Side-chain replacements in a minibinder against a polyketide cyclase

The target is a polyketide cyclase from Pseudomonadota, or possibly one domain of it. The binder is an 80-residue protein with three helices.

Target sequence: MTNKEIALDFFKECEEGKGWAGCQEYCAPDATFSCQAEALEGVDTLEAYTDWMQGLYEYMPNAGYETKSISTNEDVSHVSVYAVFTGTHTHEGGPVPPTGKSVRTDYVYVMELSGGRISHLTKIWNSAEAFKQAGWVD

Starting binder sequence: DDERREARRLMELLRAFAQIFAHRFRRSRRRGGRDDEDLREFAARFRRVIRRALRSSNPRARRLARRVERQLRRMMRALR

Predicted structure:
Amino acid sequence: MTNKEIALDFFKECEEGKGWAGCQEYCAPDATFSCQAEALEGVDTLEAYTDWMQGLYEYMPNAGYETKSISTNEDVSHVSVYAVFTGTHTHEGGPVPPTGKSVRTDYVYVMELSGGRISHLTKIWNSAEAFKQAGWVD
Amino acid sequence: DDERREARRLMELLRAFAQIFAHRFRRSRRRGGRDDEDLREFAARFRRVIRRALRSSNPRARRLARRVERQLRRMMRALR
């Protein structure tokens, strides 16, 4: 598989909430994660991040995404996906009772590959905007 | 396993509670304390999750719980 194919398969499994169990085949076992969003503070492994994504489906079971663009650097050691997350807070399990409100938030994955496996994911995302749309804050 | 999933979920909740509380706290200050009763109710829910995380076998969950508990205590003192 090409680096681009590996990254896109990982993206799909992760965003579908498959957790580390569904995502780990595309990743180095010690793959790392970073995101500056407050909701992801201290999440520094791909295992923890993919399981965090899986957890969202408990209270937003209709979660989904819309891919907007896919880009690479020259040697395809980095694959980037710009997408939009969608979901509605309809179920218990989150930090507040269900709000019935929908979110539609932009994000970017920048996936770095080494030896045919993802070694690091940087997520660019505004969790404050997501929380506002979800009705968790004003 | 079940313990690992529980610790992960507690940490996710702690981060979300901390972000929500901080935002609502700042809003209440701007509004002259109008939302302070709602803040106290939310803080009670937040403390319950903190207590569960403090009992976790996962050291990362315990560490996060202690950090957010300190933050919560500081902000709650400002409401008195």
């Amino acid at each position: 598989m090409t680096n681009k194919e590996i990254a896109l398969d990982f993206f799909k499994e992760c965003e579908e909430g498959k957790g580390w169990a569904g995502c780990q085949e595309y990743c180095a076992p010690d793959a790392t994660f970073s995101c500056q969003a407050e909701a992801l503070e201290g999440v520094d492994t791909l295992e923890a991040y993919t399981d965090w994504m899986q957890g969202l489906y408990e209270y937003m079971p209709n979660a989904g995404y819309e891919t907007k663009s896919i880009s690479t650097n020259e040697d395809v050691s980095h694959v980037s996906v710009y997408a939009v997350f969608t979901g509605t807070h309809t179920h218990e399990g989150g930090p507040v009772p269900p709000t019935g409100k929908s979110v539609r938030t932009d994000y970017v994955y920048v996936m770095e590959l080494s030896g045919g496996r993802i070694s690091h994911l940087t997520k660019i995302w505004n969790s404050a905007e997501a929380f506002k749309q979800a009705g968790w804050v004003d | 396993d079940d313990e690992r999933r529980e610790a992960r979920r507690l940490m996710e909740l702690l981060r979300a509670f901390a972000q929500i509380f901080a935002h609502r706290f700042r809003r209440s200050r701007r509004r002259g304390g109008r939302d302070d009763e709602d803040l106290r109710e939310f803080a009670a829910r937040f403390r319950r999750v903190i207590r569960r995380a403090l009992r976790s076998s996962n050291p990362r969950a315990r560490r996060l719980a202690r950090r957010v508990e300190r933050q919560l205590r500081r902000m709650m003192r400002a409401l008195r």

The site on the target combines a hydrophobic patch, including Trp52, Pro95, Phe131, Trp136 and Val137, with acidic residues such as Glu41, Glu47, Asp51, Glu58 and Asp138. The binder meets it mainly through helix 1. All structures are computed rather than measured, and each change in binding reflects how a structure prediction model rates that variant's interface. Replacements are always in the binder, and each design is built on and compared with the parent sequence, the best one so far.

1. Binding is evaluated for Arg8 to Lys, Arg9 to Gln and Phe17 to His, which together are predicted to hurt it. Lys8 adds a salt bridge to target Asp51 and His17 a hydrogen bond to the backbone of target Pro95. Neutral Gln9, however, loses the salt bridge to target Glu58, which may outweigh both.

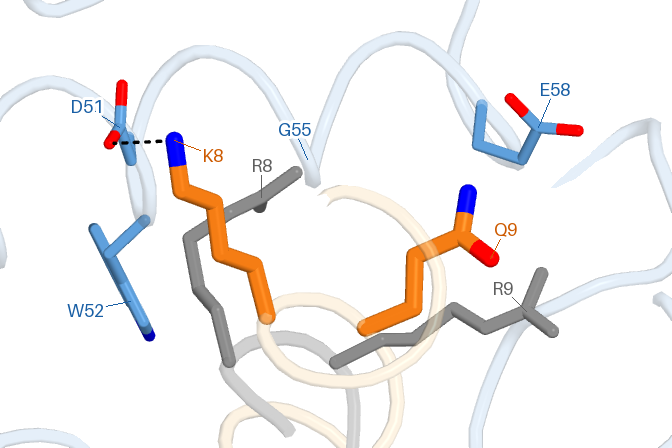
Arg8 to Lys and Arg9 to Gln near target Asp51 and Glu58, with old side chains gray, new ones orange and target residues blue. Throughout, dashed lines are the polar contacts of just the one model drawn; the description keeps to bonds found in a majority of the models.

2. Predicted affinity following Arg8 to Ala and Met76 to Leu is higher. Ala8 only grazes target Asp51, where the arginine packed, while binder Arg4 gains a salt bridge to that aspartate, perhaps because it has more room. Position 76 has no steady contact before or after. Both replacements enter the parent sequence.

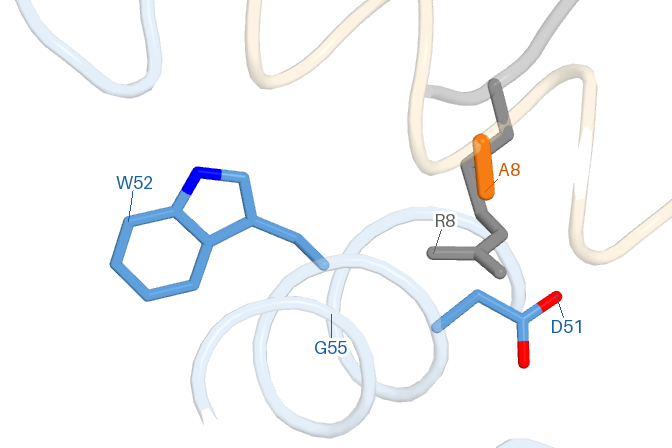
Arg8 to Ala beside target Asp51, Trp52 and Gly55.

3. Changing Met11 to Leu and Glu12 to Gln seems, in the model, to hurt. Gln12 still rests on target Trp52 and Gly55 but trades a hydrogen bond to target Tyr59 for one to the Trp52 backbone. Neither residue at position 11 holds a steady contact, and the loss has no clear explanation.

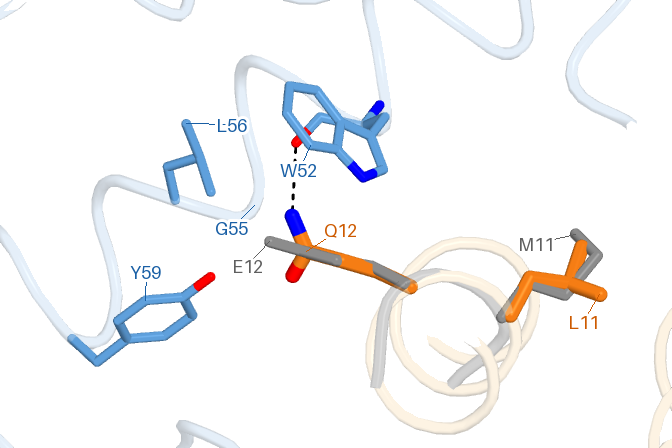
Glu12 to Gln and Met11 to Leu, with target Trp52, Gly55 and Tyr59.

4. The variant with Phe17 to Arg and Arg24 to Val is expected to bind far more weakly than the parent sequence. Arg17 keeps the packing on target Pro95 and hydrogen-bonds to its backbone, but places a charge beside the hydrophobic patch. Val24 loses the hydrogen bond to the backbone of target Trp136. Either could contribute.

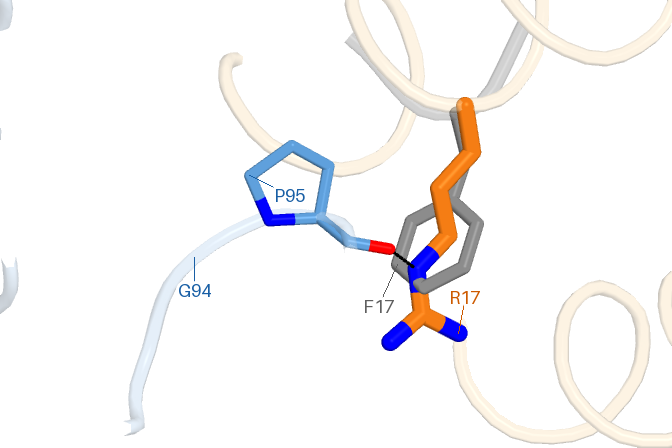
Phe17 to Arg beside target Gly94 and Pro95.

5. The model indicates that Glu12 to Gln, Arg27 to Lys and Arg60 to Lys strengthen the interface. Gln12 makes the same trade as in design 3, Lys27 preserves the salt bridge to target Asp138, and Lys60 loses a marginal contact with target Asp44 and Thr45. Removing a carboxylate may suit this acidic site, but the opposite result in design 3 leaves the cause open. All three are carried forward.

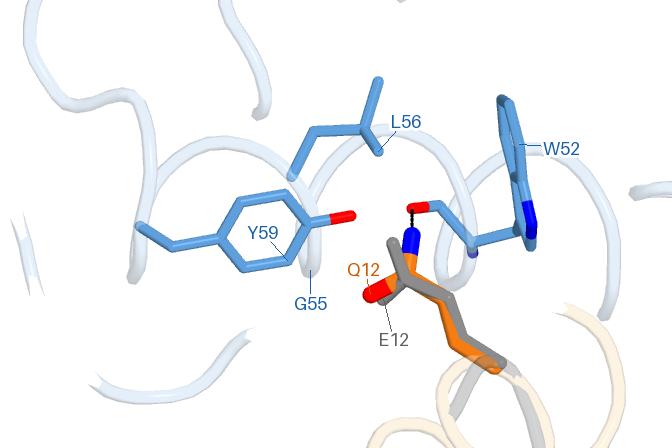
Glu12 to Gln among target Trp52, Gly55, Leu56 and Tyr59.

6. Once Arg5 is changed to Met and Arg24 to Glu, the predicted interaction stays about the same. Met5 packs against target Gln54, which the arginine scarcely reached. Glu24 gives up the hydrogen bond to target Trp136 and sits near the like charge of target Asp138. The effects may cancel or both be small, and neither replacement is kept.

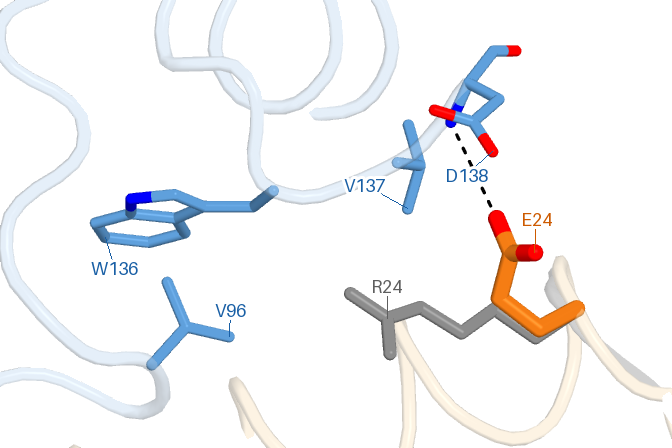
Arg24 to Glu near target Trp136, Val137 and Asp138.

7. Evaluated together, Met11 to Leu, Ala16 to Phe and Phe17 to Ser help predicted binding. Ala16 met only target Pro95 and Phe131, whereas the phenyl ring also reaches Ala39, Trp52, Leu56 and Trp136. Filling this hydrophobic pocket is the likeliest source of the gain, since Ser17 largely withdraws from Pro95 and Leu11 has no steady contact. Binder Gln12 also gains a hydrogen bond to target Tyr59. This design becomes the parent sequence.

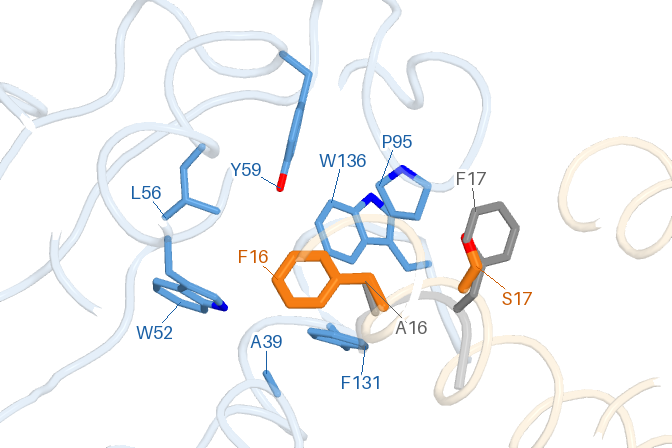
Ala16 to Phe and Phe17 to Ser, with target Trp52, Leu56, Pro95, Phe131 and Trp136.

8. Computed affinity following Arg4 to Trp and Phe42 to Ala is far lower. The uncharged indole cannot reproduce the salt bridge to target Glu47, and Ala42 in helix 2 no longer packs on target Val96. Both losses may matter.

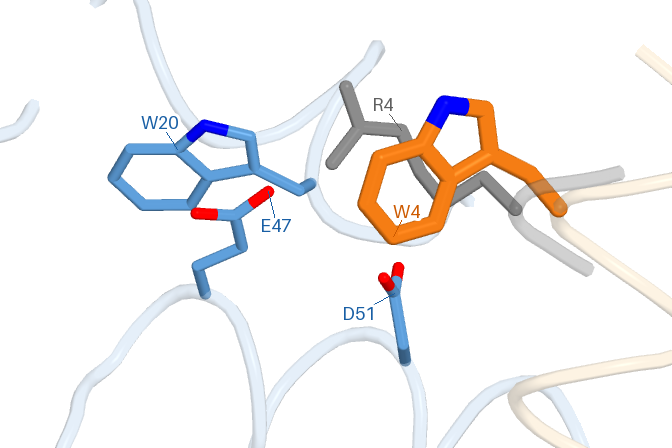
Arg4 to Trp beside target Trp20, Glu47 and Asp51.

9. Changing Arg4 to Ile, Phe16 to Tyr and Phe42 to Tyr appears to hurt predicted binding greatly. The bridge to target Glu47 disappears again. Tyr16 loses target Leu56, and its hydroxyl may fit poorly in a nonpolar pocket. Tyr42 retains target Val96 and adds a hydrogen bond to the backbone of target Pro95, without rescuing the design.

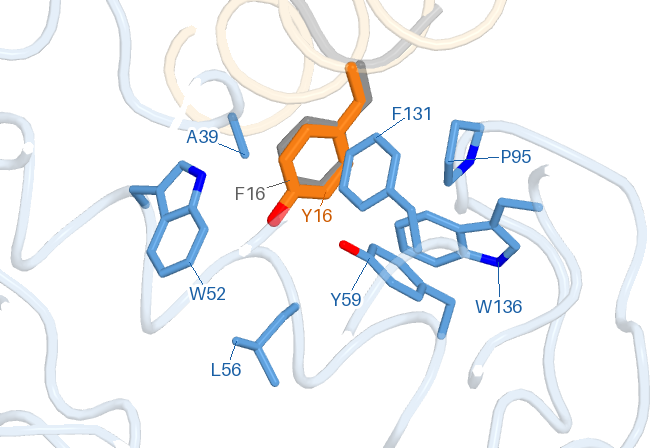
Phe16 to Tyr among target Trp52, Leu56, Tyr59, Phe131 and Trp136.

10. The variant with Arg4 to Gly and Ala8 to Met is predicted to bind much more weakly than the parent sequence. Met8 adds packing on target Ala48 and Asp51, but Gly4 forfeits the Glu47 bridge and may loosen the helix. The recurring loss suggests that this acidic edge of the target needs a positive partner.

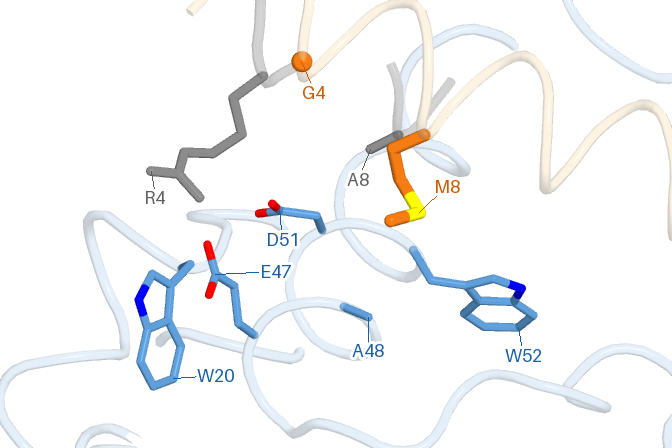
Arg4 to Gly and Ala8 to Met, with target Glu47, Ala48 and Asp51.

11. According to the model, Gln19 to Asn and Lys27 to Arg weaken the interface. Gln19 hydrogen-bonded to the backbone of target Glu38 and Ala39, while the shorter Asn19 bonds to the Glu38 side chain and packs on target Phe131. Arg27 keeps the bridge to target Asp138, so the shortened reach at position 19 is the likelier cause.

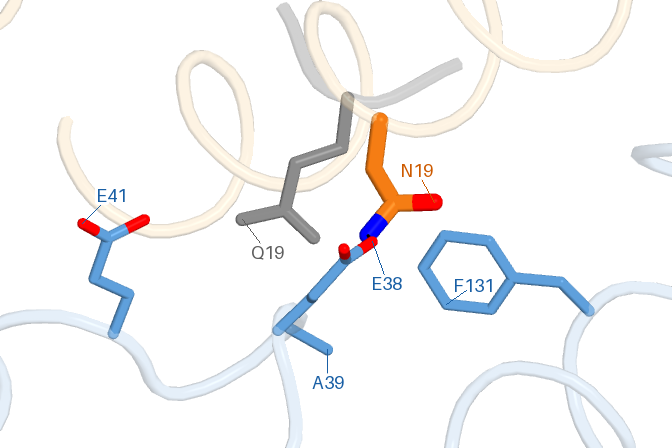
Gln19 to Asn near target Glu38, Ala39 and Phe131.

12. With Ala8 to Leu, Leu13 to Glu and Ile20 to Tyr, the modelled interaction is severely undermined. Leu8 gains packing on target Asp51 and Gln54, but charged Glu13 abandons target Gly94 and Pro95, and Tyr20 loses target Phe131. Binder Phe42 and Arg24 also lose contacts, suggesting a wider disturbance of the fit.

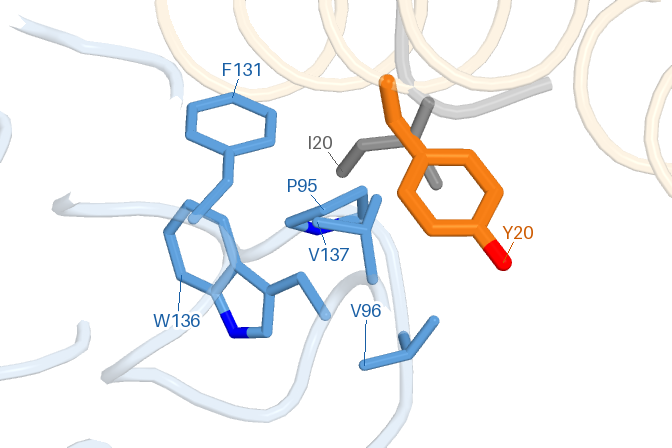
Ile20 to Tyr among target Pro95, Val96, Phe131, Trp136 and Val137.

13. Binding is evaluated for Ala8 to His, Gln12 to Asn and Arg15 to Asp, which are predicted to hurt it greatly. His8 packs on target Asp51, and Asn12 keeps the hydrogen bonds of Gln12 but not its packing on target Trp52. Asp15 touches target Ala39, yet brings a negative charge to a position near target Glu41, where repulsion is plausible.

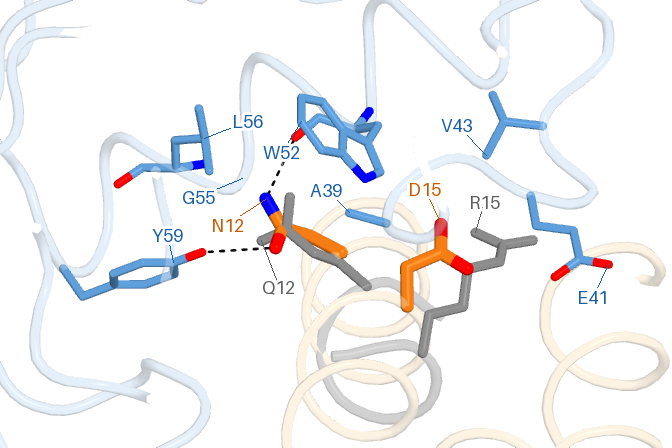
Gln12 to Asn and Arg15 to Asp, with target Ala39, Glu41, Trp52 and Tyr59.

14. Predicted affinity following Gln12 to Met, Arg15 to Ile and Phe16 to Ala is lower. Met12 packs on target Trp52 and Tyr59 without hydrogen-bonding to them, and Ile15 gains packing on target Ala39. Ala16 retreats to target Pro95 and Phe131, and the vacated pocket probably contributes to the decline.

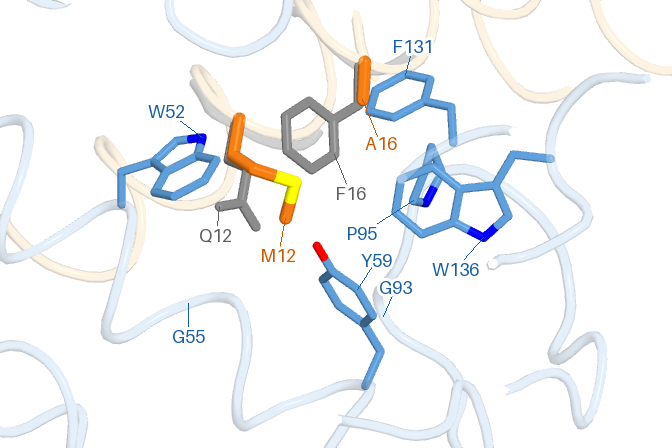
Phe16 to Ala and Gln12 to Met, with target Trp52, Tyr59, Pro95 and Phe131.

15. Changing Arg4 to Pro, Leu13 to Phe and Gln19 to Arg seems to do great harm to predicted binding. Pro4 removes the bridge to target Glu47, and Phe13 keeps target Gly94 but loses Pro95. Arg19 forms a salt bridge with target Glu38 at the expense of the glutamine's backbone hydrogen bonds, so a new charge pair alone is apparently insufficient.

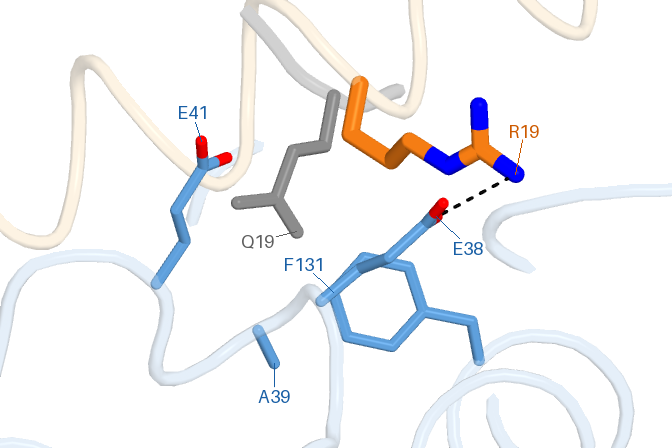
Gln19 to Arg near target Glu38, Ala39 and Glu41.

16. The variant with Ala8 to Gly and Phe16 to Ile is expected to bind more weakly than the parent sequence. Ile16 remains hydrophobic but misses target Ala39 and Leu56, suggesting that the pocket prefers a broad ring. Gly8 skims target Asp51 as alanine did, though it may destabilize the helix.

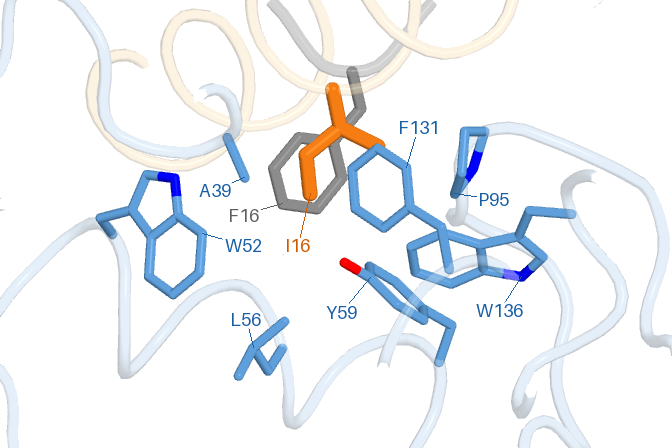
Phe16 to Ile among target Ala39, Trp52, Leu56, Phe131 and Trp136.

17. In the model, Gln19 to Phe and Ile20 to His greatly weaken the interface. The complex cannot be placed reliably, so the new contacts are unknown. Phe19 cannot supply the glutamine's hydrogen bonds, and His20 is more polar than the isoleucine that lay on target Phe131, Trp136 and Val137.

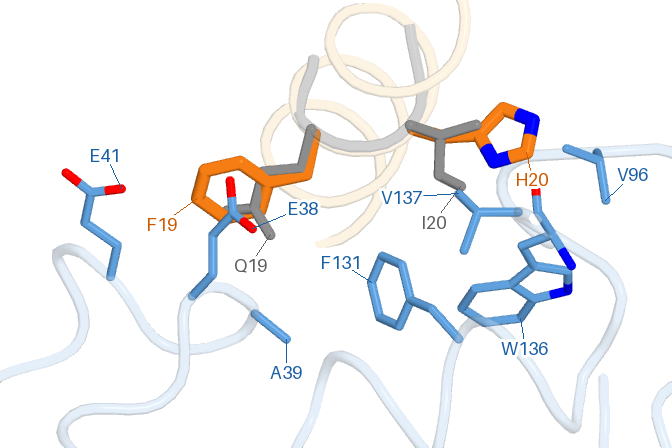
Ile20 to His and Gln19 to Phe, laid onto the earlier design's pose, with target Glu38, Ala39, Phe131 and Trp136.

18. Once Arg15 is changed to Ala and Gln71 to Arg, the predicted interaction is strengthened. Arg15 only brushed target Glu41, Gly42 and Val43, whereas Ala15 sits against target Ala39. Arg71 forms a salt bridge from helix 3 to Glu41, where the glutamine had no steady contact, and binder Leu11 now packs on Val43. The positive charge may be better placed, although the replacements are not tested apart. Both are kept.

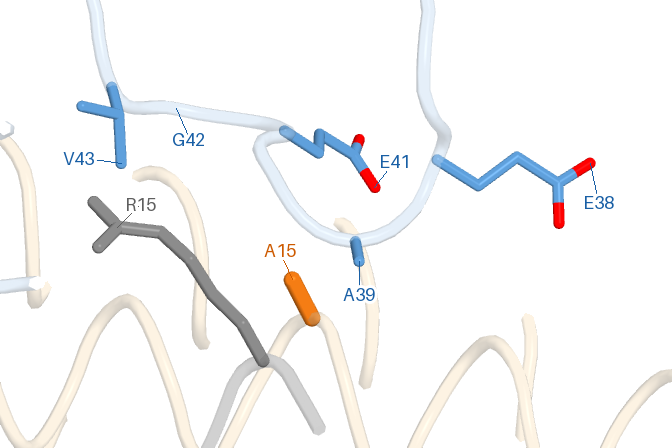
Arg15 to Ala beside target Ala39, Glu41, Gly42 and Val43.

19. Evaluated together, Arg9 to Leu, Ala15 to Phe and Ile20 to Phe hurt predicted binding severely. The model finds no trustworthy arrangement of the complex. Leu9 cannot maintain the salt bridge to target Glu58, and the larger rings may crowd surfaces that alanine and isoleucine already met.

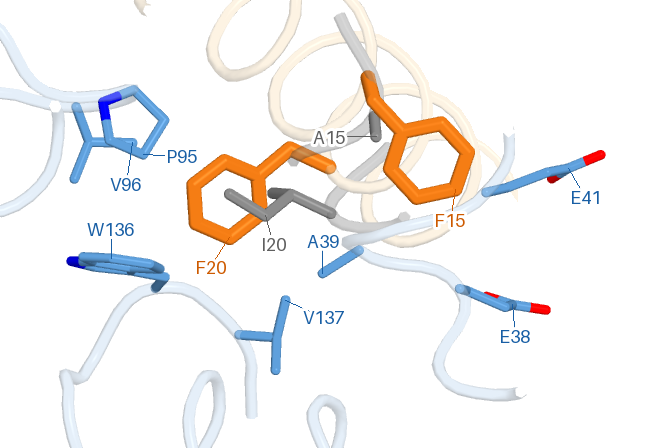
Ile20 to Phe and Ala15 to Phe, with target Ala39, Pro95, Trp136 and Val137.

The best design overall is design 18, which combines the replacements of designs 2, 5, 7 and 18. Its interface is confidently modelled, and its predicted binding is far better than that of the start.

Final binder sequence: DDERREAARLLQLLAFSAQIFAHRFRKSRRRGGRDDEDLREFAARFRRVIRRALRSSNPKARRLARRVERRLRRMLRALR

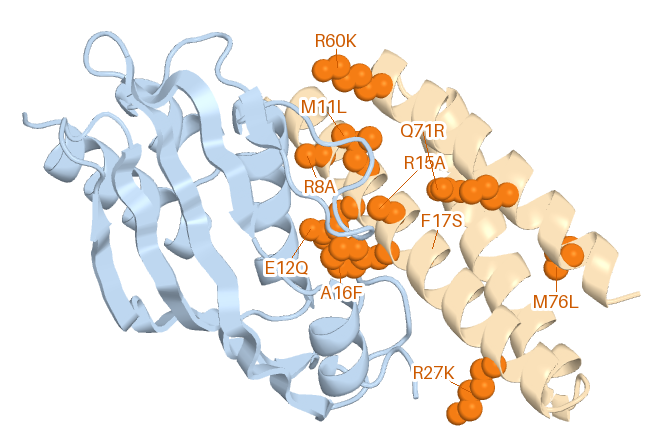
The final complex, with the target pale blue, the binder pale orange and side chains that differ from the start as orange spheres.

The predictions favor a closely fitted hydrophobic center on helix 1, although every design changes several residues and individual roles remain inferences. Binder Phe16 fills the pocket around target Trp52, Leu56 and Phe131, with Leu13 and Ile20 covering Pro95 and its surroundings. Beside them, binder Gln12 and Gln19 offer neutral amides long enough both to pack and to hydrogen-bond, while alanine suits positions 8 and 15.

Around this center, the predictions favor positive side chains facing the target's acids: binder Arg4 near Glu47 and Asp51, Arg9 at Glu58, Lys27 at Asp138, Lys60 at Asp44, and Arg67 and Arg71 at Glu41. They argue against removing the charge at positions 4 or 9, placing acids at 13 or 15, putting rings at 20, shortening the glutamines, and giving position 16 a smaller or more polar side chain.